# Designing a nanobody against a phage integrase

The target is a phage integrase from Actinobacillus minor, possibly a single domain of it.

Target sequence: MKIKNAKPKAKDYSLFDGYNLHLLIKPNNSKLWKFIYQSPETGKRIKLSLGKYPFKTLTEAREEARNYYKLLSDGICPKTHLE

Starting nanobody (both chains are numbered sequentially): QVQLQESGGGLVQAGGSLTLSCAVSGLTSSSNDIGWFRQAPGKEREFVAAIRWSGGSTYYTDSVKGRFTISRDNAKNTVFLQMNSLKPEDTAVYYCAATRLGYGDSDDYEDLFVYWGQGTQVTVSS

This is the structural model for those sequences.
Amino acid sequence: MKIKNAKPKAKDYSLFDGYNLHLLIKPNNSKLWKFIYQSPETGKRIKLSLGKYPFKTLTEAREEARNYYKLLSDGICPKTHLE
Amino acid sequence: QVQLQESGGGLVQAGGSLTLSCAVSGLTSSSNDIGWFRQAPGKEREFVAAIRWSGGSTYYTDSVKGRFTISRDNAKNTVFLQMNSLKPEDTAVYYCAATRLGYGDSDDYEDLFVYWGQGTQVTVSS
């Protein structure tokens, strides 16, 4: 994923980095980390915001996404676990 | 529960300096962000600066870049805002705020701050 070359567009768009990690790029050039998954408890699609790029780095976002991905593999909903 | 308490506000002449402090308690994770917002009379609250609780990365609104520095005391649960080269337009109530773990699902970063202090007044005279 090449974040440095990502430019804003007229509408929101996302770059996918694997392990359910996405970078949301808004028209105003704001960039937010998202972790998007289907809840193992409810079946609903959940989108967690993980913080702002480059304030939270790619390495930090990957570490967090990896941790949440492991919770999912264990059948645990990350949102409920954090609550 | 997360609690935030600001201190260090006061009256200062234009061009002067002031340091604000935010005592933070009740955080259960290093994944929170702590920030400063300000609200001038008759205006909406605006973002000033943020620091990641872990790692110490910082982010500033354009109008304060190069003048304000946000930092954290690792030995204490305290975040500081060093304000240099103060201008009358910096006059406001300054609020310390925090995101929660998981941040929520808003697509606007500033909306992810959900814990708030009571505020401290900063007045910059010309």

All structures and binding outcomes here are computed predictions, untested by experiment.

## Trial 1

Q: True or false: relative to the starting design, Ser57Thr, Leu101His and Gly104Glu would favor binding.

A: False; predicted binding falls. Originally, Ser57 in CDR2 rests against target Phe55, while CDR3's Leu101 and Gly104 only graze the target. The variant has no reliable pose, leaving the cause unclear.

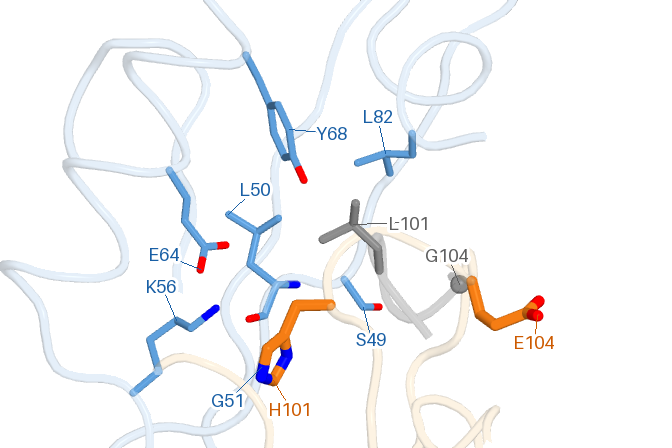
Leu101His and Gly104Glu near target Ser49 and Tyr68, with old side chains gray, new ones orange and target residues blue. Throughout, dashed lines are the polar contacts of just the one model drawn; a bond that most other predictions lack is treated as absent in the text.

## Trial 2

Q: Do Ser57Asn and Tyr59Ile leave binding unchanged?

A: No, predicted binding goes up, and both are kept. Both CDR2 positions still touch target Phe55, though Ile59 lacks tyrosine's contact with target Lys52. Asn57 adds a hydrogen bond to the Phe55 backbone, a plausible use of its longer reach, although either substitution could be responsible.

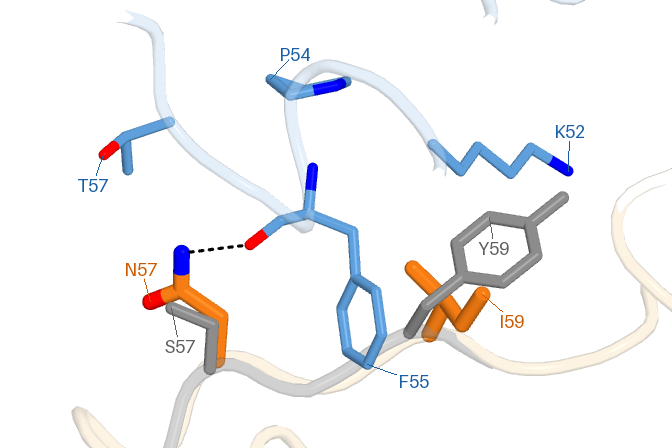
Ser57Asn and Tyr59Ile beside target Lys52 and Phe55.

## Trial 3

Q: Quick question: does Asp105Glu make the nanobody bind better?

A: Yes, modelled binding improves, giving a new running best. In CDR3, Asp105 touches target Lys47 and makes a backbone hydrogen bond to target Lys34. Glutamate keeps both, extends along the target's Ile46 and Leu48, hydrogen-bonds to the Lys47 backbone and forms a salt bridge with Lys79. One extra methylene apparently brings the carboxylate within reach of these partners.

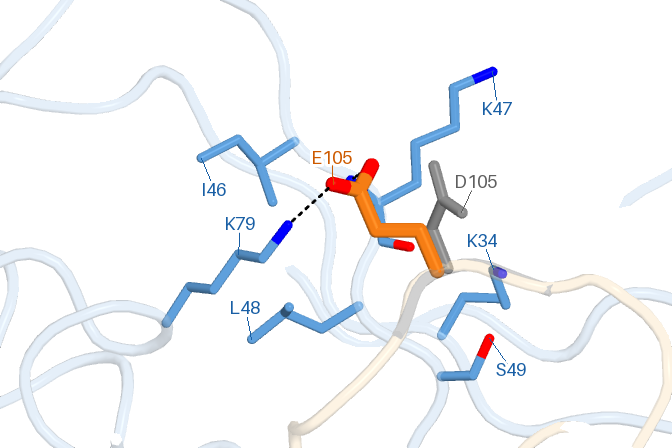
Asp105Glu with target Lys34, Lys47 and Lys79.

## Trial 4

Q: Were the binder to carry Asn57Tyr, how would it fare against the running best?

A: Likely far worse. Tyrosine still touches target Phe55 but loses the hydrogen bond to its backbone. Binder Ala50, Arg100 and Leu101 also lose contacts, suggesting that the bulky ring shifts the wider interface. Asn57 stays.

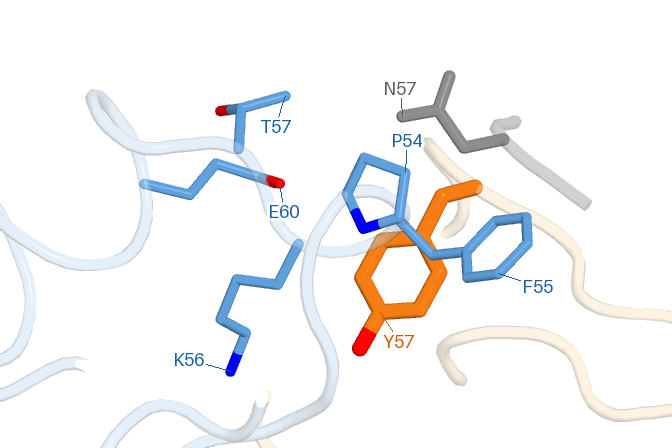
Asn57Tyr beside target Phe55 and Lys56.

## Trial 5

Q: True or false: Gly104Val, Asp108Val and Leu112Arg would favor binding.

A: False; the prediction is much worse. In the running best's CDR3, Gly104 pairs backbone to backbone with target Ser49, Leu112 leans on that serine, and Asp108 brushes target Lys26 and Leu32. No dependable pose emerges. Trading an acid for a base near these target lysines may hurt, but that remains a guess.

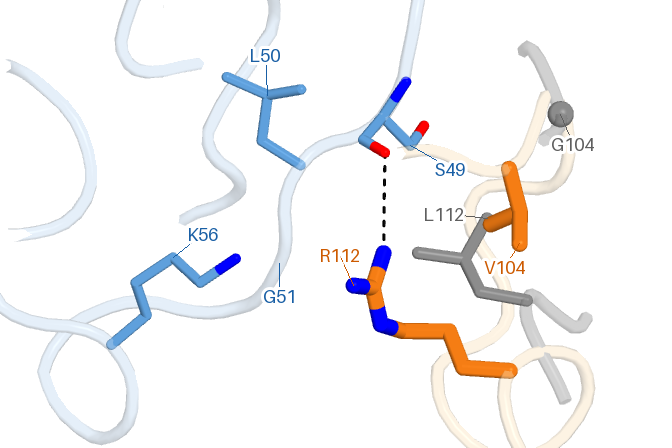
Leu112Arg and Gly104Val near target Ser49 and Gly51.

## Trial 6

Q: Do Asn57Thr, Ile59Leu and Gly104Trp leave binding unchanged?

A: No, predicted binding drops sharply. These positions normally meet target Phe55 and Ser49, but the variant cannot be placed with confidence. Threonine may not reproduce Asn57's hydrogen bond, or tryptophan may crowd the backbone pairing at 104.

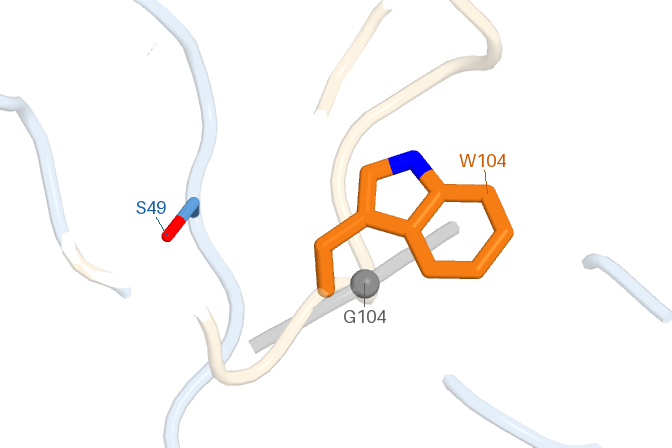
Gly104Trp beside target Ser49.

## Trial 7

Q: Do Asn57Tyr, Glu105Asp and Tyr109Trp make the nanobody bind better?

A: No, it is expected to bind far worse, and its pose is uncertain. Tyr57 and Asp105 have each already fared worse than the residues they replace. That obscures the effect of enlarging CDR3's Tyr109, which lies against target Leu32, Lys52 and Phe55.

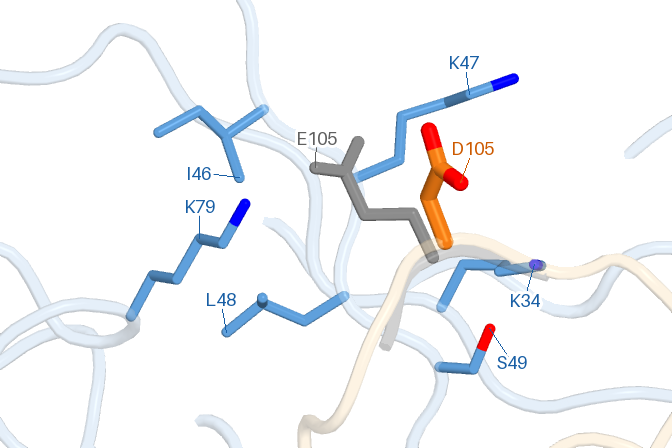
Glu105Asp with target Lys34, Lys47 and Lys79.

## Trial 8

Q: With Leu112Asn, how would the binder compare with the running best?

A: Likely worse. Leucine sits against target Ser49, which asparagine hardly reaches. Binder Tyr103 gains contacts with target Ser49 and Leu50, but binder Arg100, Leu101 and Asp107 each lose one. The hydrophobic leucine may help hold CDR3 in position, and it stays.

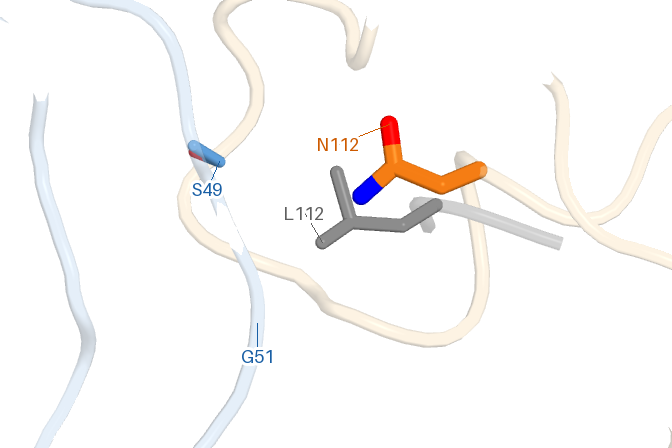
Leu112Asn near target Ser49 and Gly51.

## Trial 9

Q: True or false: Leu101Phe and Ser106Asn would favor binding.

A: False; modelled binding weakens. Leu101 nestles against target Leu50, Glu64 and Tyr68, whereas phenylalanine only skims target Ser49 and Leu82. Position 106 switches its backbone hydrogen bond from target Ser49 to Lys34, and binder Glu105 loses its bond to the target's Lys47 backbone. Either larger side chain could be displacing CDR3.

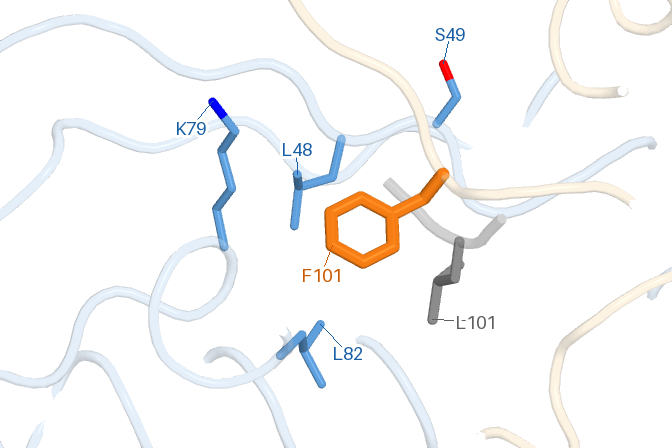
Leu101Phe near target Ser49 and Leu82, with the old binder laid onto the new pose.

## Trial 10

Q: Do Arg100Gly, Asp107Phe and Tyr109Ile leave binding unchanged?

A: No, computed binding falls steeply, with no trustworthy pose. The substitutions remove the side chains behind Arg100's hydrogen bond to the target's Leu82 backbone, Asp107's salt bridge with target Lys34, and Tyr109's ring contact with target Phe55. Any of these losses could matter.

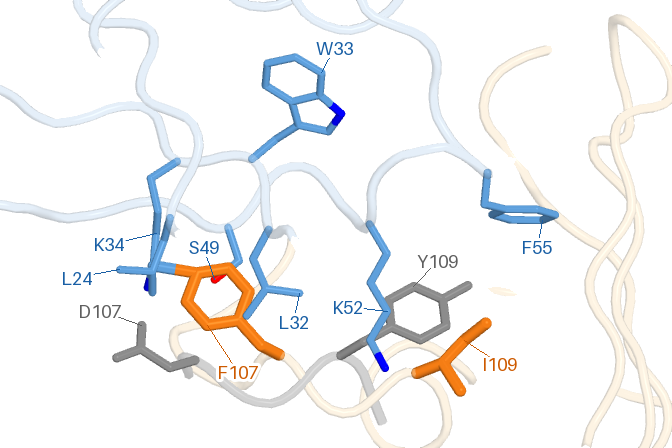
Asp107Phe and Tyr109Ile near target Lys34, Lys52 and Phe55.

## Trial 11

Q: Does Ser54Arg make the nanobody bind better?

A: No, predicted binding stays about the same, so it is not adopted. Ser54 in CDR2 just brushes target Glu60, while arginine forms a salt bridge with target Glu63. An exposed ion pair may barely repay the cost of shedding water and immobilizing a long side chain.

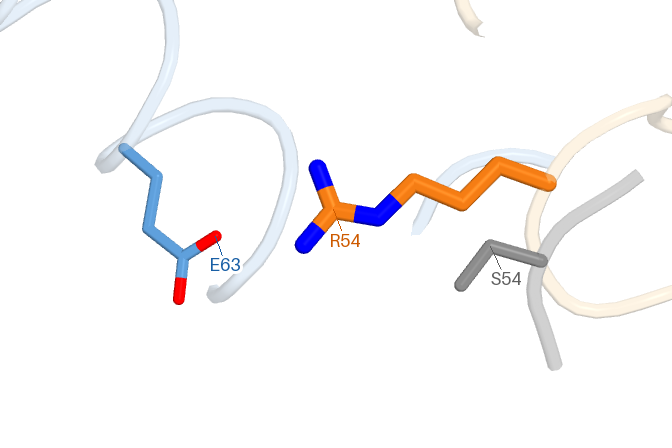
Ser54Arg with target Glu63.

## Trial 12

Q: Were the binder to carry Ser31Thr, Gly104Asp and Tyr109Phe, how would it fare?

A: Likely better, and all three join the running best. In CDR1, Thr31 lies against target Glu64, replacing serine's hydrogen bond. Asp104 preserves the backbone pairing with target Ser49. Phe109 keeps target Lys52 and Phe55 but loses Leu32. These contacts do not explain the gain, though extra negative charge may suit this lysine-rich surface.

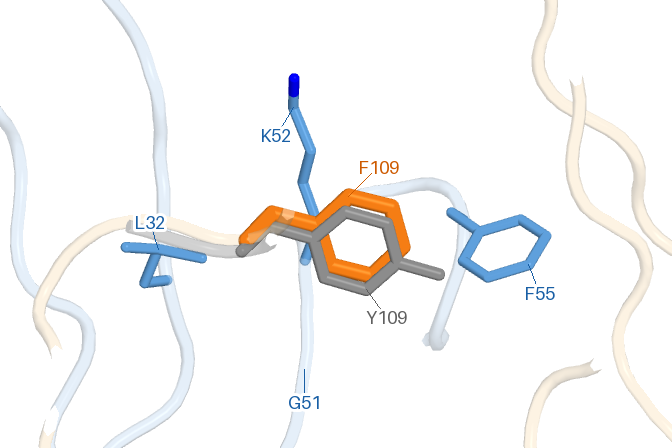
Tyr109Phe with target Leu32, Lys52 and Phe55.

## Trial 13

Q: True or false: Leu101Met, Asp104Ile and Leu112Ser would favor binding.

A: False; predicted binding is far weaker. Position 101 moves from target Leu50 to Leu82. Ile104 keeps the backbone pairing and presses against target Ser49, while Ser112 loses touch with the target. Binder Asp107 gains a salt bridge with target Lys26, but binder Glu105 loses its hydrogen bonds to target Lys34 and Lys47, which may be the larger cost.

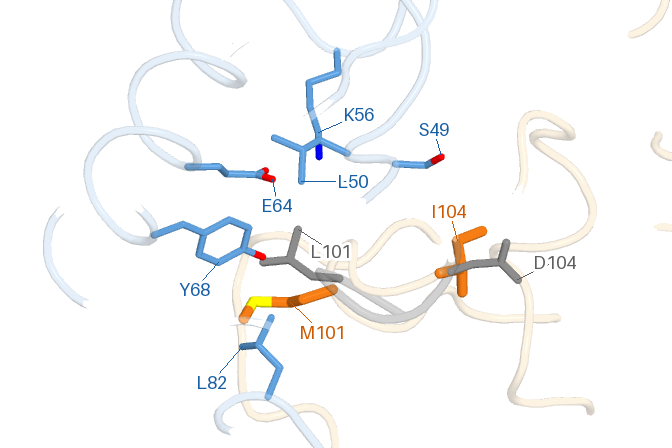
Leu101Met and Asp104Ile near target Ser49, Leu50 and Leu82.

## Trial 14

Q: Do Ser54Lys, Leu101Thr and Val114Ala leave binding unchanged?

A: No, modelled binding rises, and all three carry forward. Lys54, like serine, only grazes target Glu60, and position 114 makes no steady contact either way. Thr101 gives up target Leu50 and lightly touches Tyr68 and Thr80, while binder Gly102 gains a backbone pairing with that threonine. A smaller residue at 101 may let the loop settle closer, though no variant isolates it.

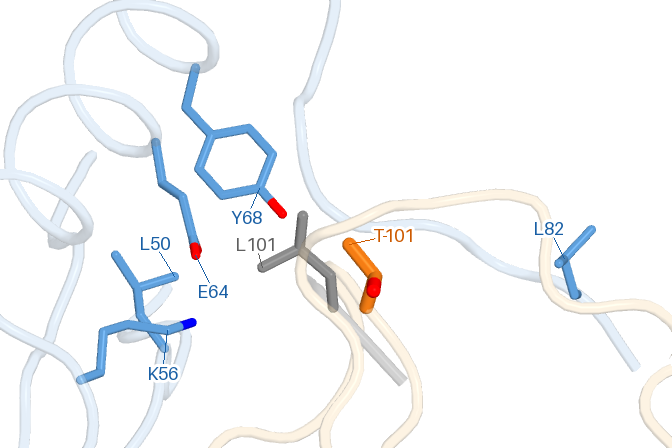
Leu101Thr near target Leu50 and Tyr68.

## Trial 15

Q: Do Asp33Asn and Ser106Val make the nanobody bind better?

A: No, the prediction is much worse, and the pose is unreliable. Asp33 in CDR1 lies against target Phe55, and Ser106 makes a backbone hydrogen bond to target Ser49. Losing the charge or adding a branched side chain could each unsettle these sites.

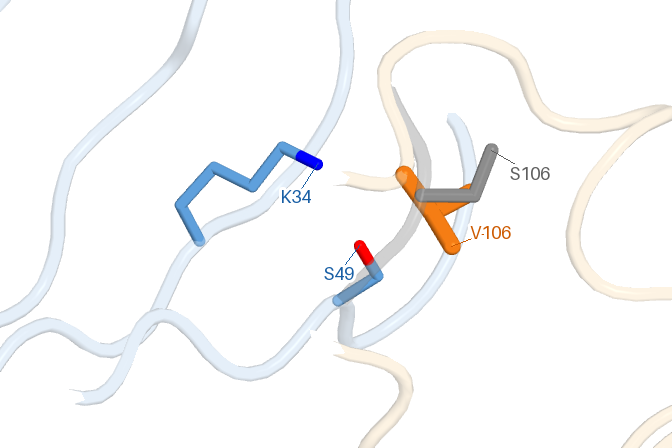
Ser106Val near target Lys34 and Ser49.

## Trial 16

Q: With Gly102Asp, Ser106Asp and Phe109Asp, how would the binder fare?

A: Likely far worse, with no convincing pose. Gly102 makes backbone hydrogen bonds to target Tyr68 and Thr80, Ser106 to target Ser49, and Phe109 covers target Lys52 and Phe55. Aspartate may crowd the small positions and cannot replace a ring, so negative charge alone seems insufficient.

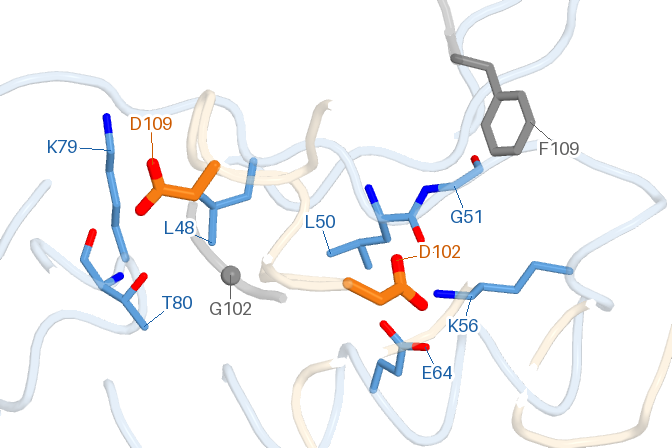
Phe109Asp and Gly102Asp near target Leu50, Lys79 and Thr80, with the variant laid onto the earlier design's pose.

## What this target wants

The best design comes from trial 14. It has a confidently modelled interface and is predicted to bind far better than the start.

Final sequence: QVQLQESGGGLVQAGGSLTLSCAVSGLTSSTNDIGWFRQAPGKEREFVAAIRWKGGNTIYTDSVKGRFTISRDNAKNTVFLQMNSLKPEDTAVYYCAATRTGYDESDDFEDLFAYWGQGTQVTVSS

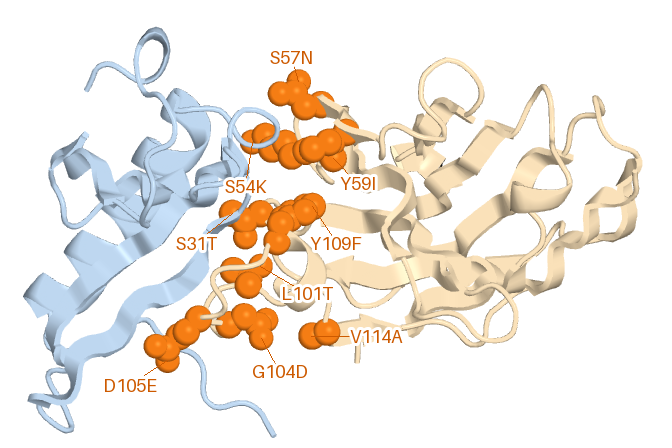
The final complex, with the target pale blue, the binder pale orange and side chains that differ from the start as orange spheres.

The predictions favor a binder that surrounds target Phe55, using Asp33, Ala50, Arg52, Asn57, Ile59 and Phe109. Position 57 does best with a compact amide that reaches the backbone, and 109 appears to suit a modest aromatic ring. Binder Arg52 also forms salt bridges with target Glu60 and Glu64.

They also favor a CDR3 lying along the target's Ile46 to Ser49 strand, with backbone hydrogen bonds from positions 104 to 106, glycine at 102 and hydrophobic leucine at 112. Acids belong where they reach target lysines: Glu105 to Lys79, Asp107 to Lys34 and Asp108 to Lys26. Glutamate's length at 105 is the clearest single gain.

The predictions disfavor tyrosine at 57, aspartate at 105 and asparagine at 112. More tentatively, because the evidence comes from combined substitutions, avoid aromatic rings at 101, bulky hydrophobic residues at 104, replacing Ser106 and removing the ring at 109.